Biochemist: Which surface does the minibinder cover on this GDSL esterase/lipase from Triticeae?

The target's sequence is: MVQELIAEGAVDLIVPGVMPTGCFPVYLNMLDMPAHEYGARSGCIRQYNTFSWVHNAHLKRALEKLRPKYPNVRIIYGDYYTPVVQFMLQPEKFGFYKQLPRACCGAPGSVAKAAYNFNVTAKCGEPGATACADPTTHWSWDGIHLTEAAYGHIARGWLYGPFADQPIVQSS

The starting binder is: SDVREVVADTPDVSVRVTRDDDGHLRVIERLRDGDRLITRRRRVPPDSLVNVDPDGNVAILRD

Predicted starting complex, target first:
């Protein structure tokens, strides 16, 4: 895909990685893992995050190998992984609800996992689901998608750093 | 004679990387499981890249 876009005439490309899916309320609600599979600080499922981290490591390495072949094209890795982990580690820094990742729009699942506000039988927009009063305090919209506030934090990190391997807006 | 050490920054995970005499890397992960410590040891080629995320999760790539 990247090489095809360059052949079409692109000169600035941002290639996004994948998010840490082990932090998502959909998976935290639906899975019961052994206790050691949950990060002690983040609460995220390690196996799912490791899968995403491996993908992103391969992508970053592939982009490093590709850059010398196209010296007049700016190829930038856009980090979707690190900011979402930071939302889990330091939610207050972003104005987010600090206790658990909670979907703004959804319904409680099982009693043990009600705090995630994700229920496969009452998803956002379905009967029994409600939206939170202030989406700016949540990084997860419906347990699967990010909120506008979360995307805003990520976008600023791509533009100005630190969530790109070369900030899109360069200061010389 | 050849030790590089990457330490995970969490109380429940440590990651250590050392280089053997033959050049291979030894990656040692320790993970707390209640009162127990789970150890995973991997021996990988000398040109391997070892990436650790903020939560101590490890990716190992062959360069």
């Amino acid at each position: 895909m990247v090489q095809e876009l360059i052949a079409e005439g692109a000169v600035d490309l941002i290639v996004p990685g994948v998010m840490p899916t082990g932090c998502f309320p959909v998976y935290l609600n639906m899975l019961d893992m052994p206790a050691h599979e949950y990060g002690a600080r983040s609460g995220c499922i390690r196996q799912y995050n490791t899968f995403s981290w491996v993908h992103n490591a391969h992508l970053k390495r592939a982009l490093e190998k590709l850059r010398p072949k196209y010296p007049n094209v700016r190829i930038i890795y856009g980090d979707y992984y690190t900011p979402v982990v930071q939302f889990m580690l330091q939610p207050e820094k972003f104005g987010f609800y600090k206790q658990l990742p909670r979907a703004c729009c959804g319904a409680p699942g099982s009693v043990a996992k009600a705090a995630y506000n994700f229920n496969v039988t009452a998803k956002c927009g379905e009967p029994g689901a409600t939206a939170c009063a202030d989406p700016t305090t949540h990084w997860s919209w419906d347990g699967i998608h990010l909120t506008e506030a979360a995307y805003g934090h990520i976008a600023r990190g791509w533009l100005y750093g630190p969530f790109a391997d070369q900030p899109i807006v360069q200061s010389s | 004679s050849d030790v590089r050490e990457v330490v995970a920054d969490t109380p429940d995970v440590s990651v250590r990387v050392t280089r053997d005499d033959d050049g291979h890397l030894r990656v040692i992960e320790r993970l707390r499981d209640g009162d127990r410590l789970i150890t995973r040891r991997r021996r990988v080629p000398p040109d391997s890249l070892v990436n650790v995320d903020p939560d101590g999760n490890v990716a190992i790539l062959r360069d």

Structural biologist: A helical face around the target's Trp53, flanked by Tyr81 and Val85, and the stretch from His36 to Arg46. All structures and binding outcomes here are computed predictions, not measurements. Each design is made from, and compared with, the best so far, called the reference.

Biochemist: Does editing the binder's Leu61 to Val improve or worsen binding?

Structural biologist: It improves predicted binding, and this design becomes the reference. On strand 6, valine keeps leucine's packing against the target's Ala57 and His58 and adds Arg61. The shorter side chain may fit this helix more snugly.

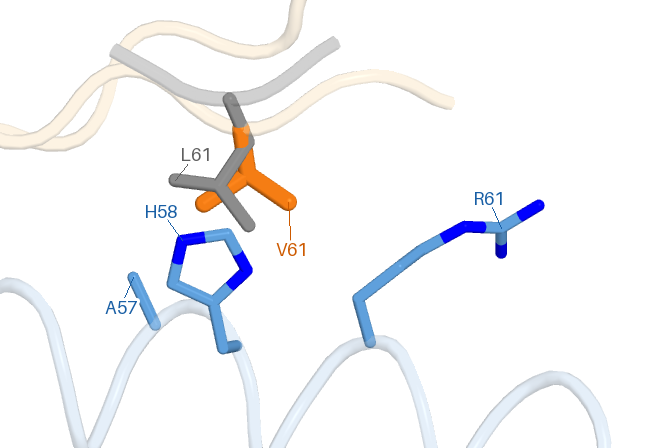
Leu61 to Val, with the old side chain gray, the new one orange, and target Ala57, His58 and Arg61 blue. Here and below, any dashes link polar atoms that lie close in one sampled model; the text follows the consensus of the predictions, so the two can differ.

Biochemist: Does the design with Leu31 to Lys, Ile38 to Glu, Asp55 to Lys and Val58 to Lys retain less affinity than the reference?

Structural biologist: Yes, far less is predicted, and no reliable pose emerges. In the reference, Leu31 and Ile38 lie against the target's His36, while Asp55 hydrogen-bonds to target Ser42. Charging that hydrophobic pair and reversing Asp55's charge could both hurt.

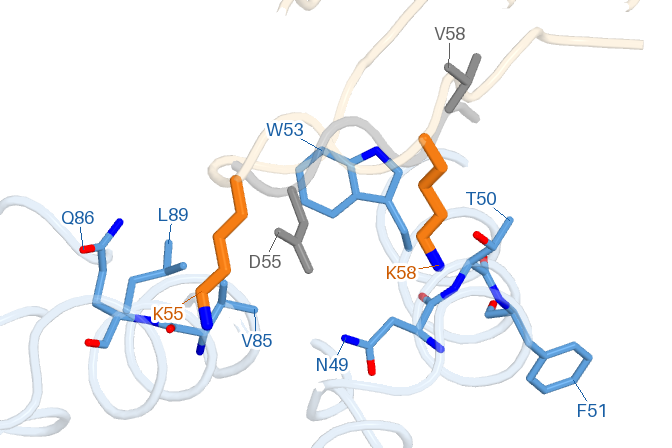
Asp55 to Lys and Val58 to Lys, laid onto the reference pose, with target Asn49, Thr50, Trp53 and Val85.

Biochemist: How would you classify the effect of Leu31 to Tyr, Ile38 to Leu, Val58 to Phe and Asp63 to Glu?

Structural biologist: Predicted binding is greatly decreased. The aromatic rings may crowd places where Leu31 meets the target's His36 and Val58 grazes its helix, and glutamate may disturb Asp63's salt bridge to target Arg61. The binder's placement is too uncertain to tell.

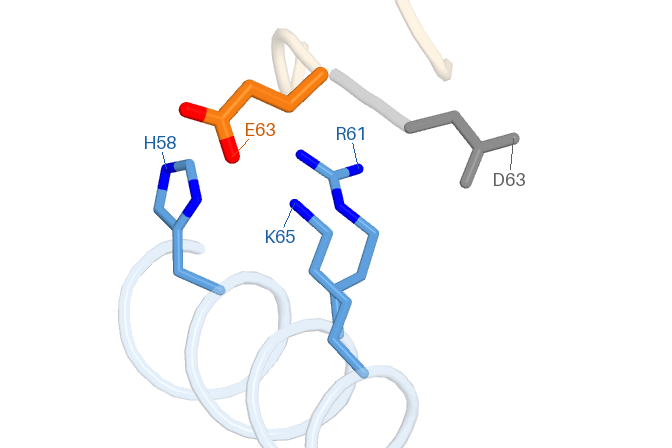
Asp63 to Glu, with target His58, Arg61 and Lys65.

Biochemist: Does Asp63 to Ala improve or worsen binding?

Structural biologist: Neither; the prediction looks neutral, so Asp63 stays. This terminal residue loses its salt bridge to the target's Arg61, and the binder's Val61 also loses contact with that arginine. The bridge seems dispensable.

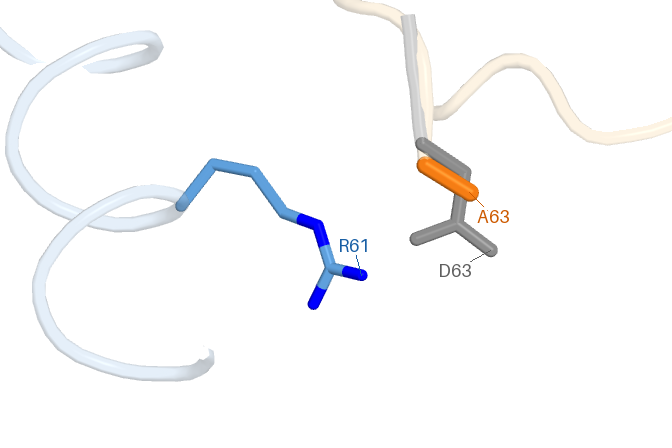
Asp63 to Ala, with target Arg61.

Biochemist: With Pro11 to Tyr, Leu31 to Thr, Arg32 to Leu and Val61 to Leu, is less affinity retained?

Structural biologist: Yes, much less, as modelled. Tyr11 adds the target's Ala40 to proline's contact with Arg41, but Thr31 leaves target Arg46 and only brushes His36. Leu61 gives up target Arg61, and Pro54's backbone loses its hydrogen bond to target Arg41. Undoing the helpful valine probably explains part of the drop.

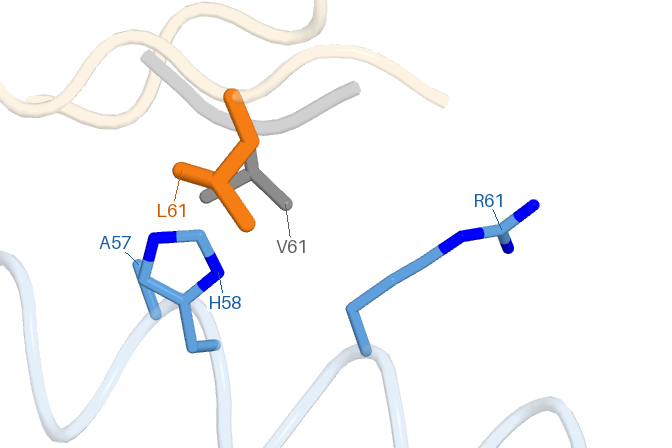
Val61 to Leu, with target Ala57, His58 and Arg61.

Biochemist: Is binding increased, decreased or unchanged by Val52 to Ser, Asp53 to Asn, Asn57 to Asp and Asp63 to Asn?

Structural biologist: Sharply decreased in the prediction, with no trustworthy pose. The reference's Asp53 hydrogen-bonds to target Tyr81, and its Asn57 to target Arg46. Exchanging acids and amides preserves shape but alters charge and hydrogen donors, which may upset these pairings.

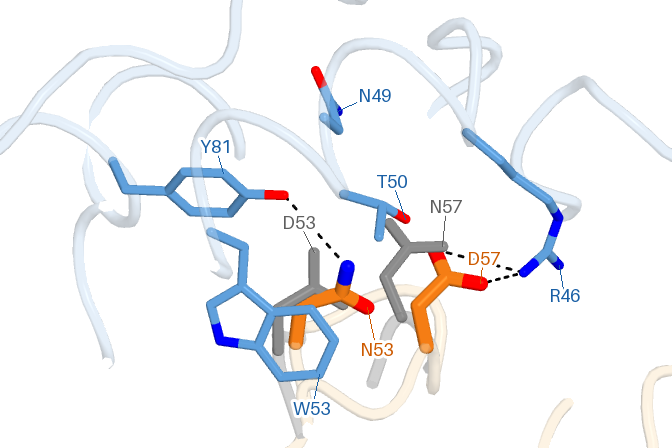
Asn57 to Asp and Asp53 to Asn, with target Arg46, Trp53 and Tyr81.

Biochemist: Do Val13 to Arg, Leu31 to Ala, Ile38 to Val and Ala59 to Pro help or harm binding?

Structural biologist: They severely harm predicted binding, leaving the pose unresolved. Ala59 normally rests on the target's Trp53 and Val54, and proline, lacking a backbone amide hydrogen, could distort strand 6 there. Trimming the side chains that meet target His36, or adding a positive charge near its Arg46, could also contribute.

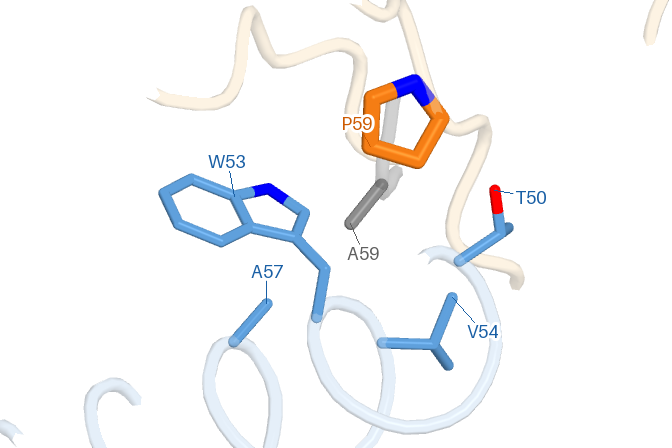
Ala59 to Pro, with target Thr50, Trp53, Val54 and Ala57.

Biochemist: Does the design with Asp12 to Ala, Leu31 to Ile, Val52 to Thr and Arg62 to His hold less affinity?

Structural biologist: Yes, it is predicted to hold less. Alanine removes loop residue Asp12's salt bridge to the target's Arg46 and hydrogen bond to its Ala40 backbone. Ile31 keeps target His36 but loses Arg46. Gains elsewhere, including a salt bridge from Asp63 to target Lys65, apparently fail to compensate.

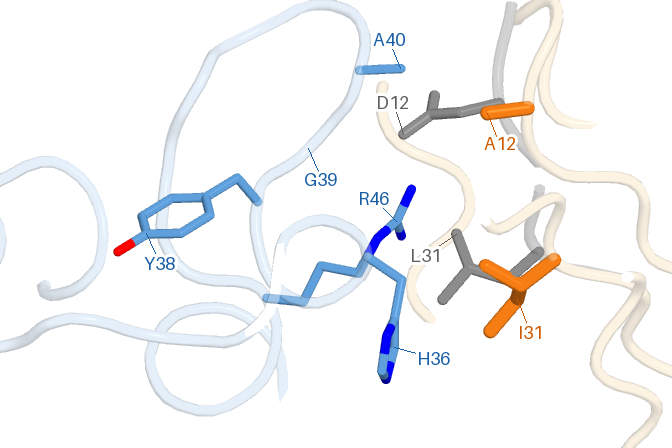
Asp12 to Ala and Leu31 to Ile, with target His36, Ala40 and Arg46.

Biochemist: How do you classify Asp33 to Phe, Ile38 to Val, Asn51 to Tyr and Asp55 to Glu?

Structural biologist: Modelled binding is decreased. Phe33 still meets the target's His36, but the shorter Val38 no longer does. Tyr51 adds packing on target Ala57, and Glu55 keeps hydrogen bonds to target Ser42 and Arg46. These mixed changes don't identify a cause.

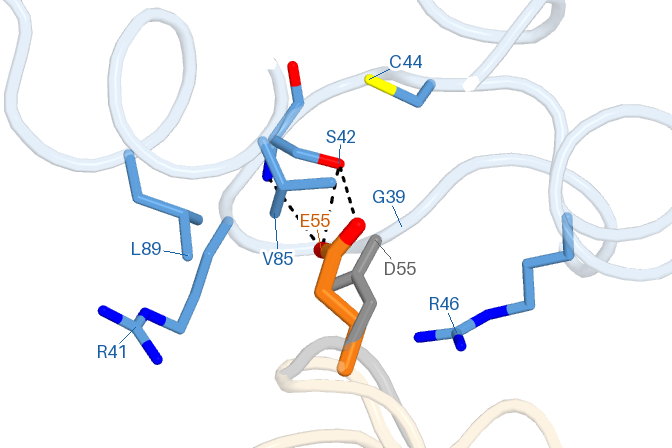
Asp55 to Glu, with target Arg41, Ser42 and Arg46.

Biochemist: Does Asp53 to Glu improve or worsen binding?

Structural biologist: It greatly worsens predicted binding. On strand 5, aspartate nestles against the target's Trp53 and Tyr81 and hydrogen-bonds to that tyrosine. Glutamate instead forms a salt bridge with target Arg46, in a different binder pose. Since the charge is the same, the extra length probably doesn't fit the original site.

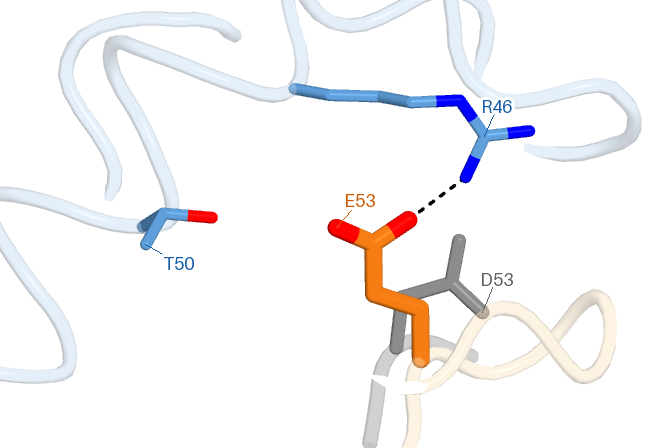
Asp53 to Glu, with the old binder laid onto the new pose, beside target Arg46 and Thr50.

Biochemist: Does the Ala59 to Ile design retain less affinity?

Structural biologist: Yes, far less, by prediction. Alanine sits against the target's Trp53 and Val54, whereas isoleucine meets Thr50 and Trp53. The binder shifts, and despite new contacts around target Trp53, its Asp12 loses the bonds to target Ala40 and Arg46. Extra bulk here seems to pull another part of the interface out of place.

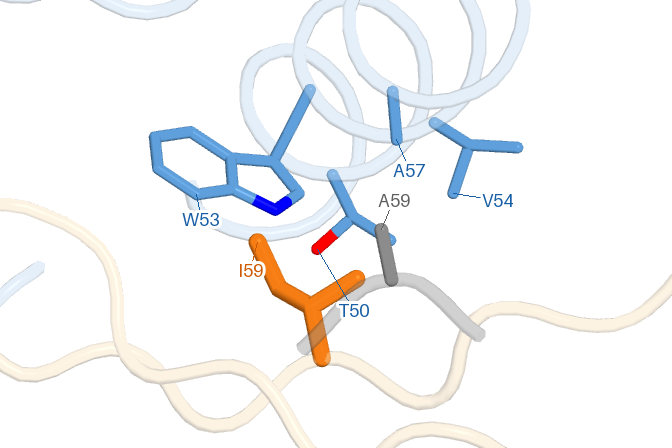
Ala59 to Ile, with target Thr50, Trp53, Val54 and Ala57.

Biochemist: Is binding increased, decreased or unchanged by Glu29 to Arg?

Structural biologist: Essentially unchanged in the model, so Glu29 stays. This strand 3 glutamate has no consistent target contact. Arginine brings a like charge near the target's Arg46, apparently at little cost.

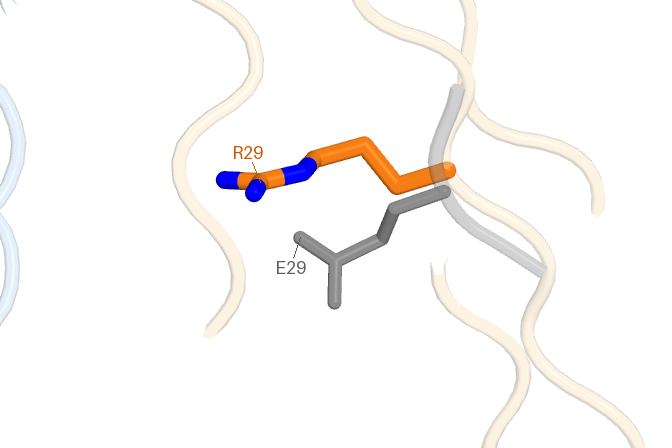
Glu29 to Arg, with no target residue close enough to draw.

Biochemist: Does Pro54 to Leu strengthen or weaken binding?

Structural biologist: Neither; it is predicted to be neutral, and the reference stands. In this loop, leucine preserves the backbone hydrogen bond to the target's Arg41 and the packing on its Val85, and also reaches Leu89. That extra hydrophobic contact brings no evident benefit.

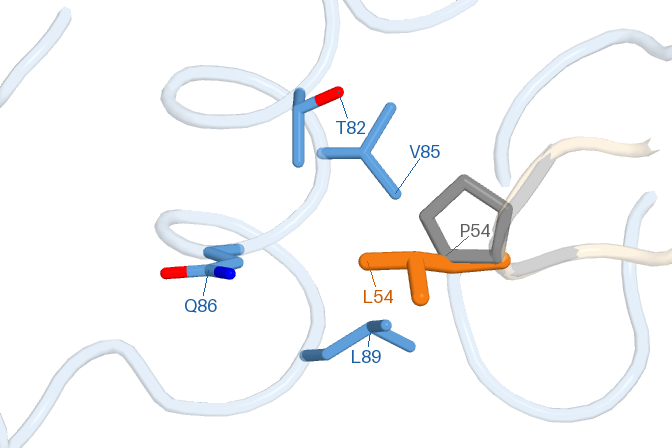
Pro54 to Leu, with target Thr82, Val85, Gln86 and Leu89.

Biochemist: Do Val52 to Leu, Pro54 to Arg, Asp55 to Glu and Ala59 to Lys leave less affinity?

Structural biologist: Yes, far less is expected, and the binder cannot be placed reliably. Long, charged side chains replace Pro54, beside the target's Val85, and Ala59, beside its Trp53 and Val54. Both plausibly suit these nonpolar spots poorly, and position 59 already appears short of room.

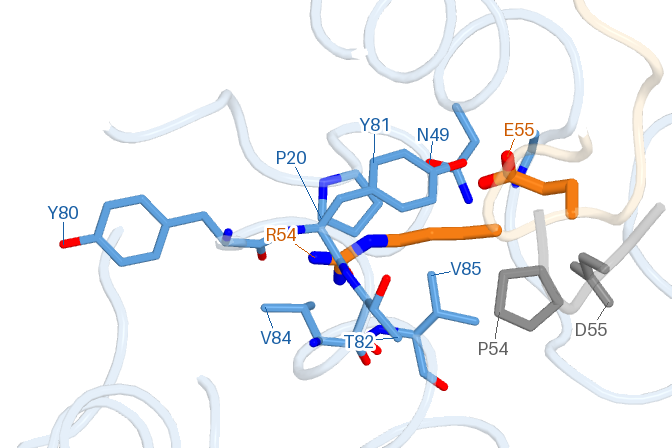
Pro54 to Arg and Asp55 to Glu, laid onto the reference pose, with target Asn49, Tyr81 and Val85.

Biochemist: How would you classify Asp53 to Arg?

Structural biologist: Computed binding is greatly decreased, with no dependable pose. Arginine is longer than the aspartate that fits against the target's Trp53 and Tyr81, and opposite in charge. Together with the glutamate result, this suggests a need for a short hydrogen-bond acceptor.

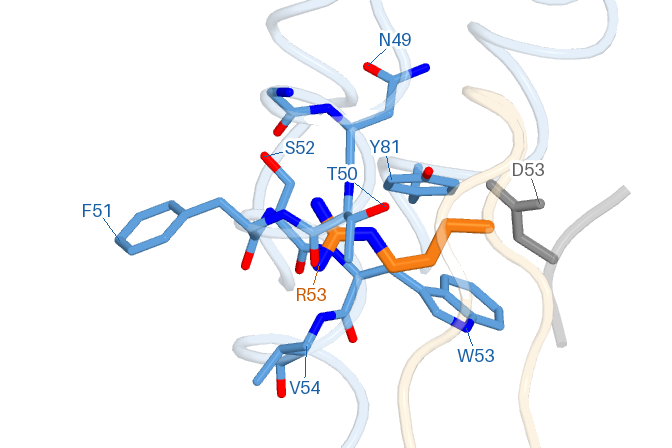
Asp53 to Arg, laid onto the reference pose, with target Asn49, Thr50, Trp53 and Tyr81.

Biochemist: Do Leu31 to Ile, Leu49 to Arg, Asn51 to Tyr and Pro54 to Leu improve or worsen binding?

Structural biologist: They improve predicted binding, and all carry forward into the new reference. On strand 5, Arg49 keeps leucine's packing against the target's Arg61, despite their like charges, and adds a salt bridge to its Glu64. Tyr51 retains the backbone hydrogen bond and packing with target Trp53, while its larger side chain reaches Ala57 and Lys60.

Leu54 gains target Leu89 but loses the bond to Arg41, Ile31 only skims target His36, and Asp63 gains a bridge to target Lys65. Broader coverage of the helix may explain the gain, but no edit earns sole credit: Leu54 is neutral alone, Ile31 and Tyr51 also occur in poorer designs, and Arg49 is never isolated.

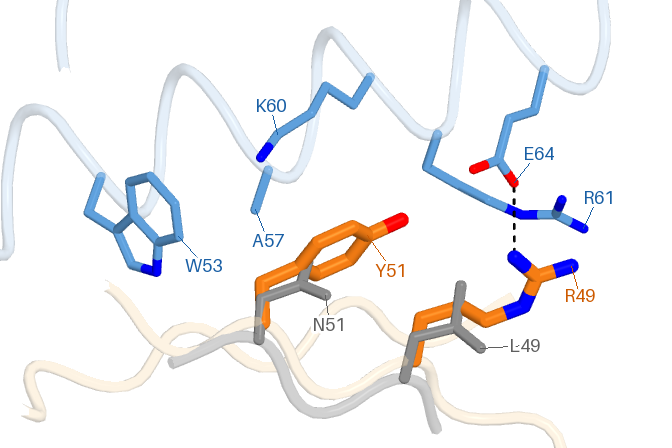
Asn51 to Tyr and Leu49 to Arg, with target Trp53, Ala57, Lys60, Arg61 and Glu64.

Biochemist: Does the Arg62 to Pro design retain less affinity than this reference?

Structural biologist: No, predicted affinity is about the same, and Arg62 stays. Neither residue engages the target consistently from this loop. Neighbouring Asp63 loses its bridge to target Lys65, again suggesting that the tail's charge pairs matter little.

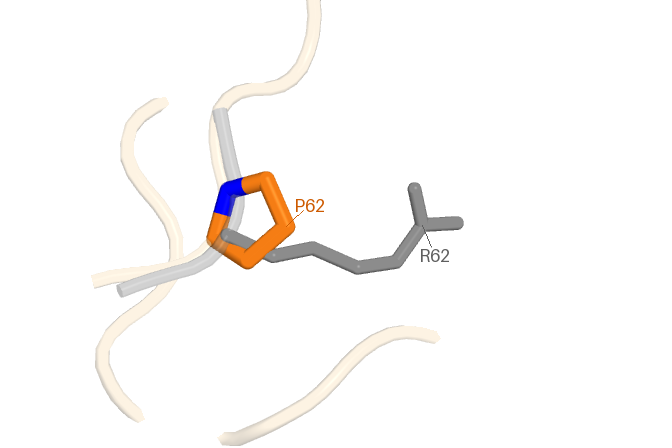
Arg62 to Pro, with no target residue near enough to show.

Biochemist: Is binding increased, decreased or unchanged by Thr39 to Val?

Structural biologist: About unchanged, as predicted, so Thr39 stays. Neither side chain makes a lasting target contact from strand 4, so replacing a hydroxyl with a methyl probably leaves the interface alone.

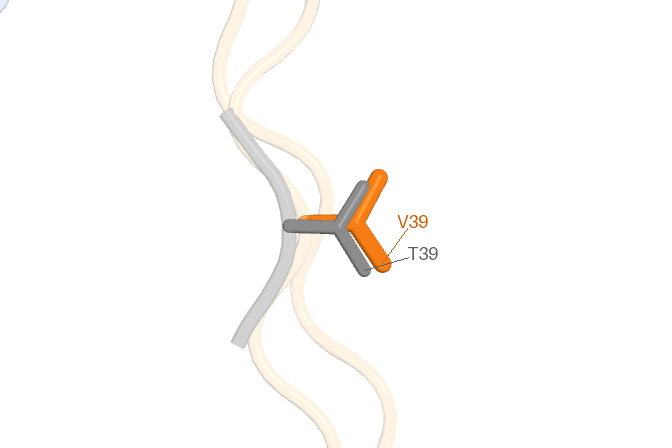
Thr39 to Val, with no target residue within drawing range.

Biochemist: Which design is best overall?

Structural biologist: The one combining Leu61 to Val with Leu31 to Ile, Leu49 to Arg, Asn51 to Tyr and Pro54 to Leu. It is predicted to bind better than the start, with a confidently modelled interface.

Its sequence is: SDVREVVADTPDVSVRVTRDDDGHLRVIERIRDGDRLITRRRRVPPDSRVYVDLDGNVAIVRD

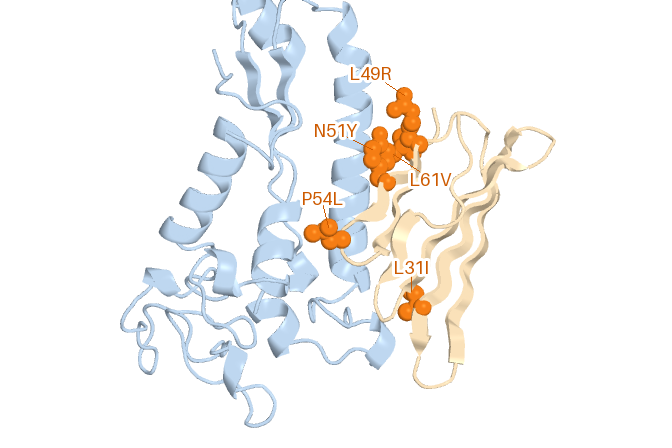
The whole final complex, with the target pale blue, the binder pale orange, and side chains that differ from the start as orange spheres.

Biochemist: What does this target want from a binder?

Structural biologist: The predictions favor a close fit around the target's Trp53. Single edits give the clearest evidence: the binder does best with short Asp53 bonding to target Tyr81, tiny Ala59 against the helix, and valine over leucine at position 61.

Combined edits suggest, less firmly, keeping the binder's acidic Asp12 and polar Asp55 and Asn57 around target Ala40, Ser42 and Arg46, and hydrophobic Ile38 against target His36. They also favor a set that includes Arg49 paired with target Glu64, aromatic Tyr51 along the helix, and nonpolar Leu54 on target Val85 and Leu89.

Binder positions 29, 39, 62 and 63 tolerate the single edits tried. The predictions disfavor lengthening the binder's Asp53 or enlarging its Ala59, and, more tentatively, putting charges at its nonpolar positions 31, 38 and 58.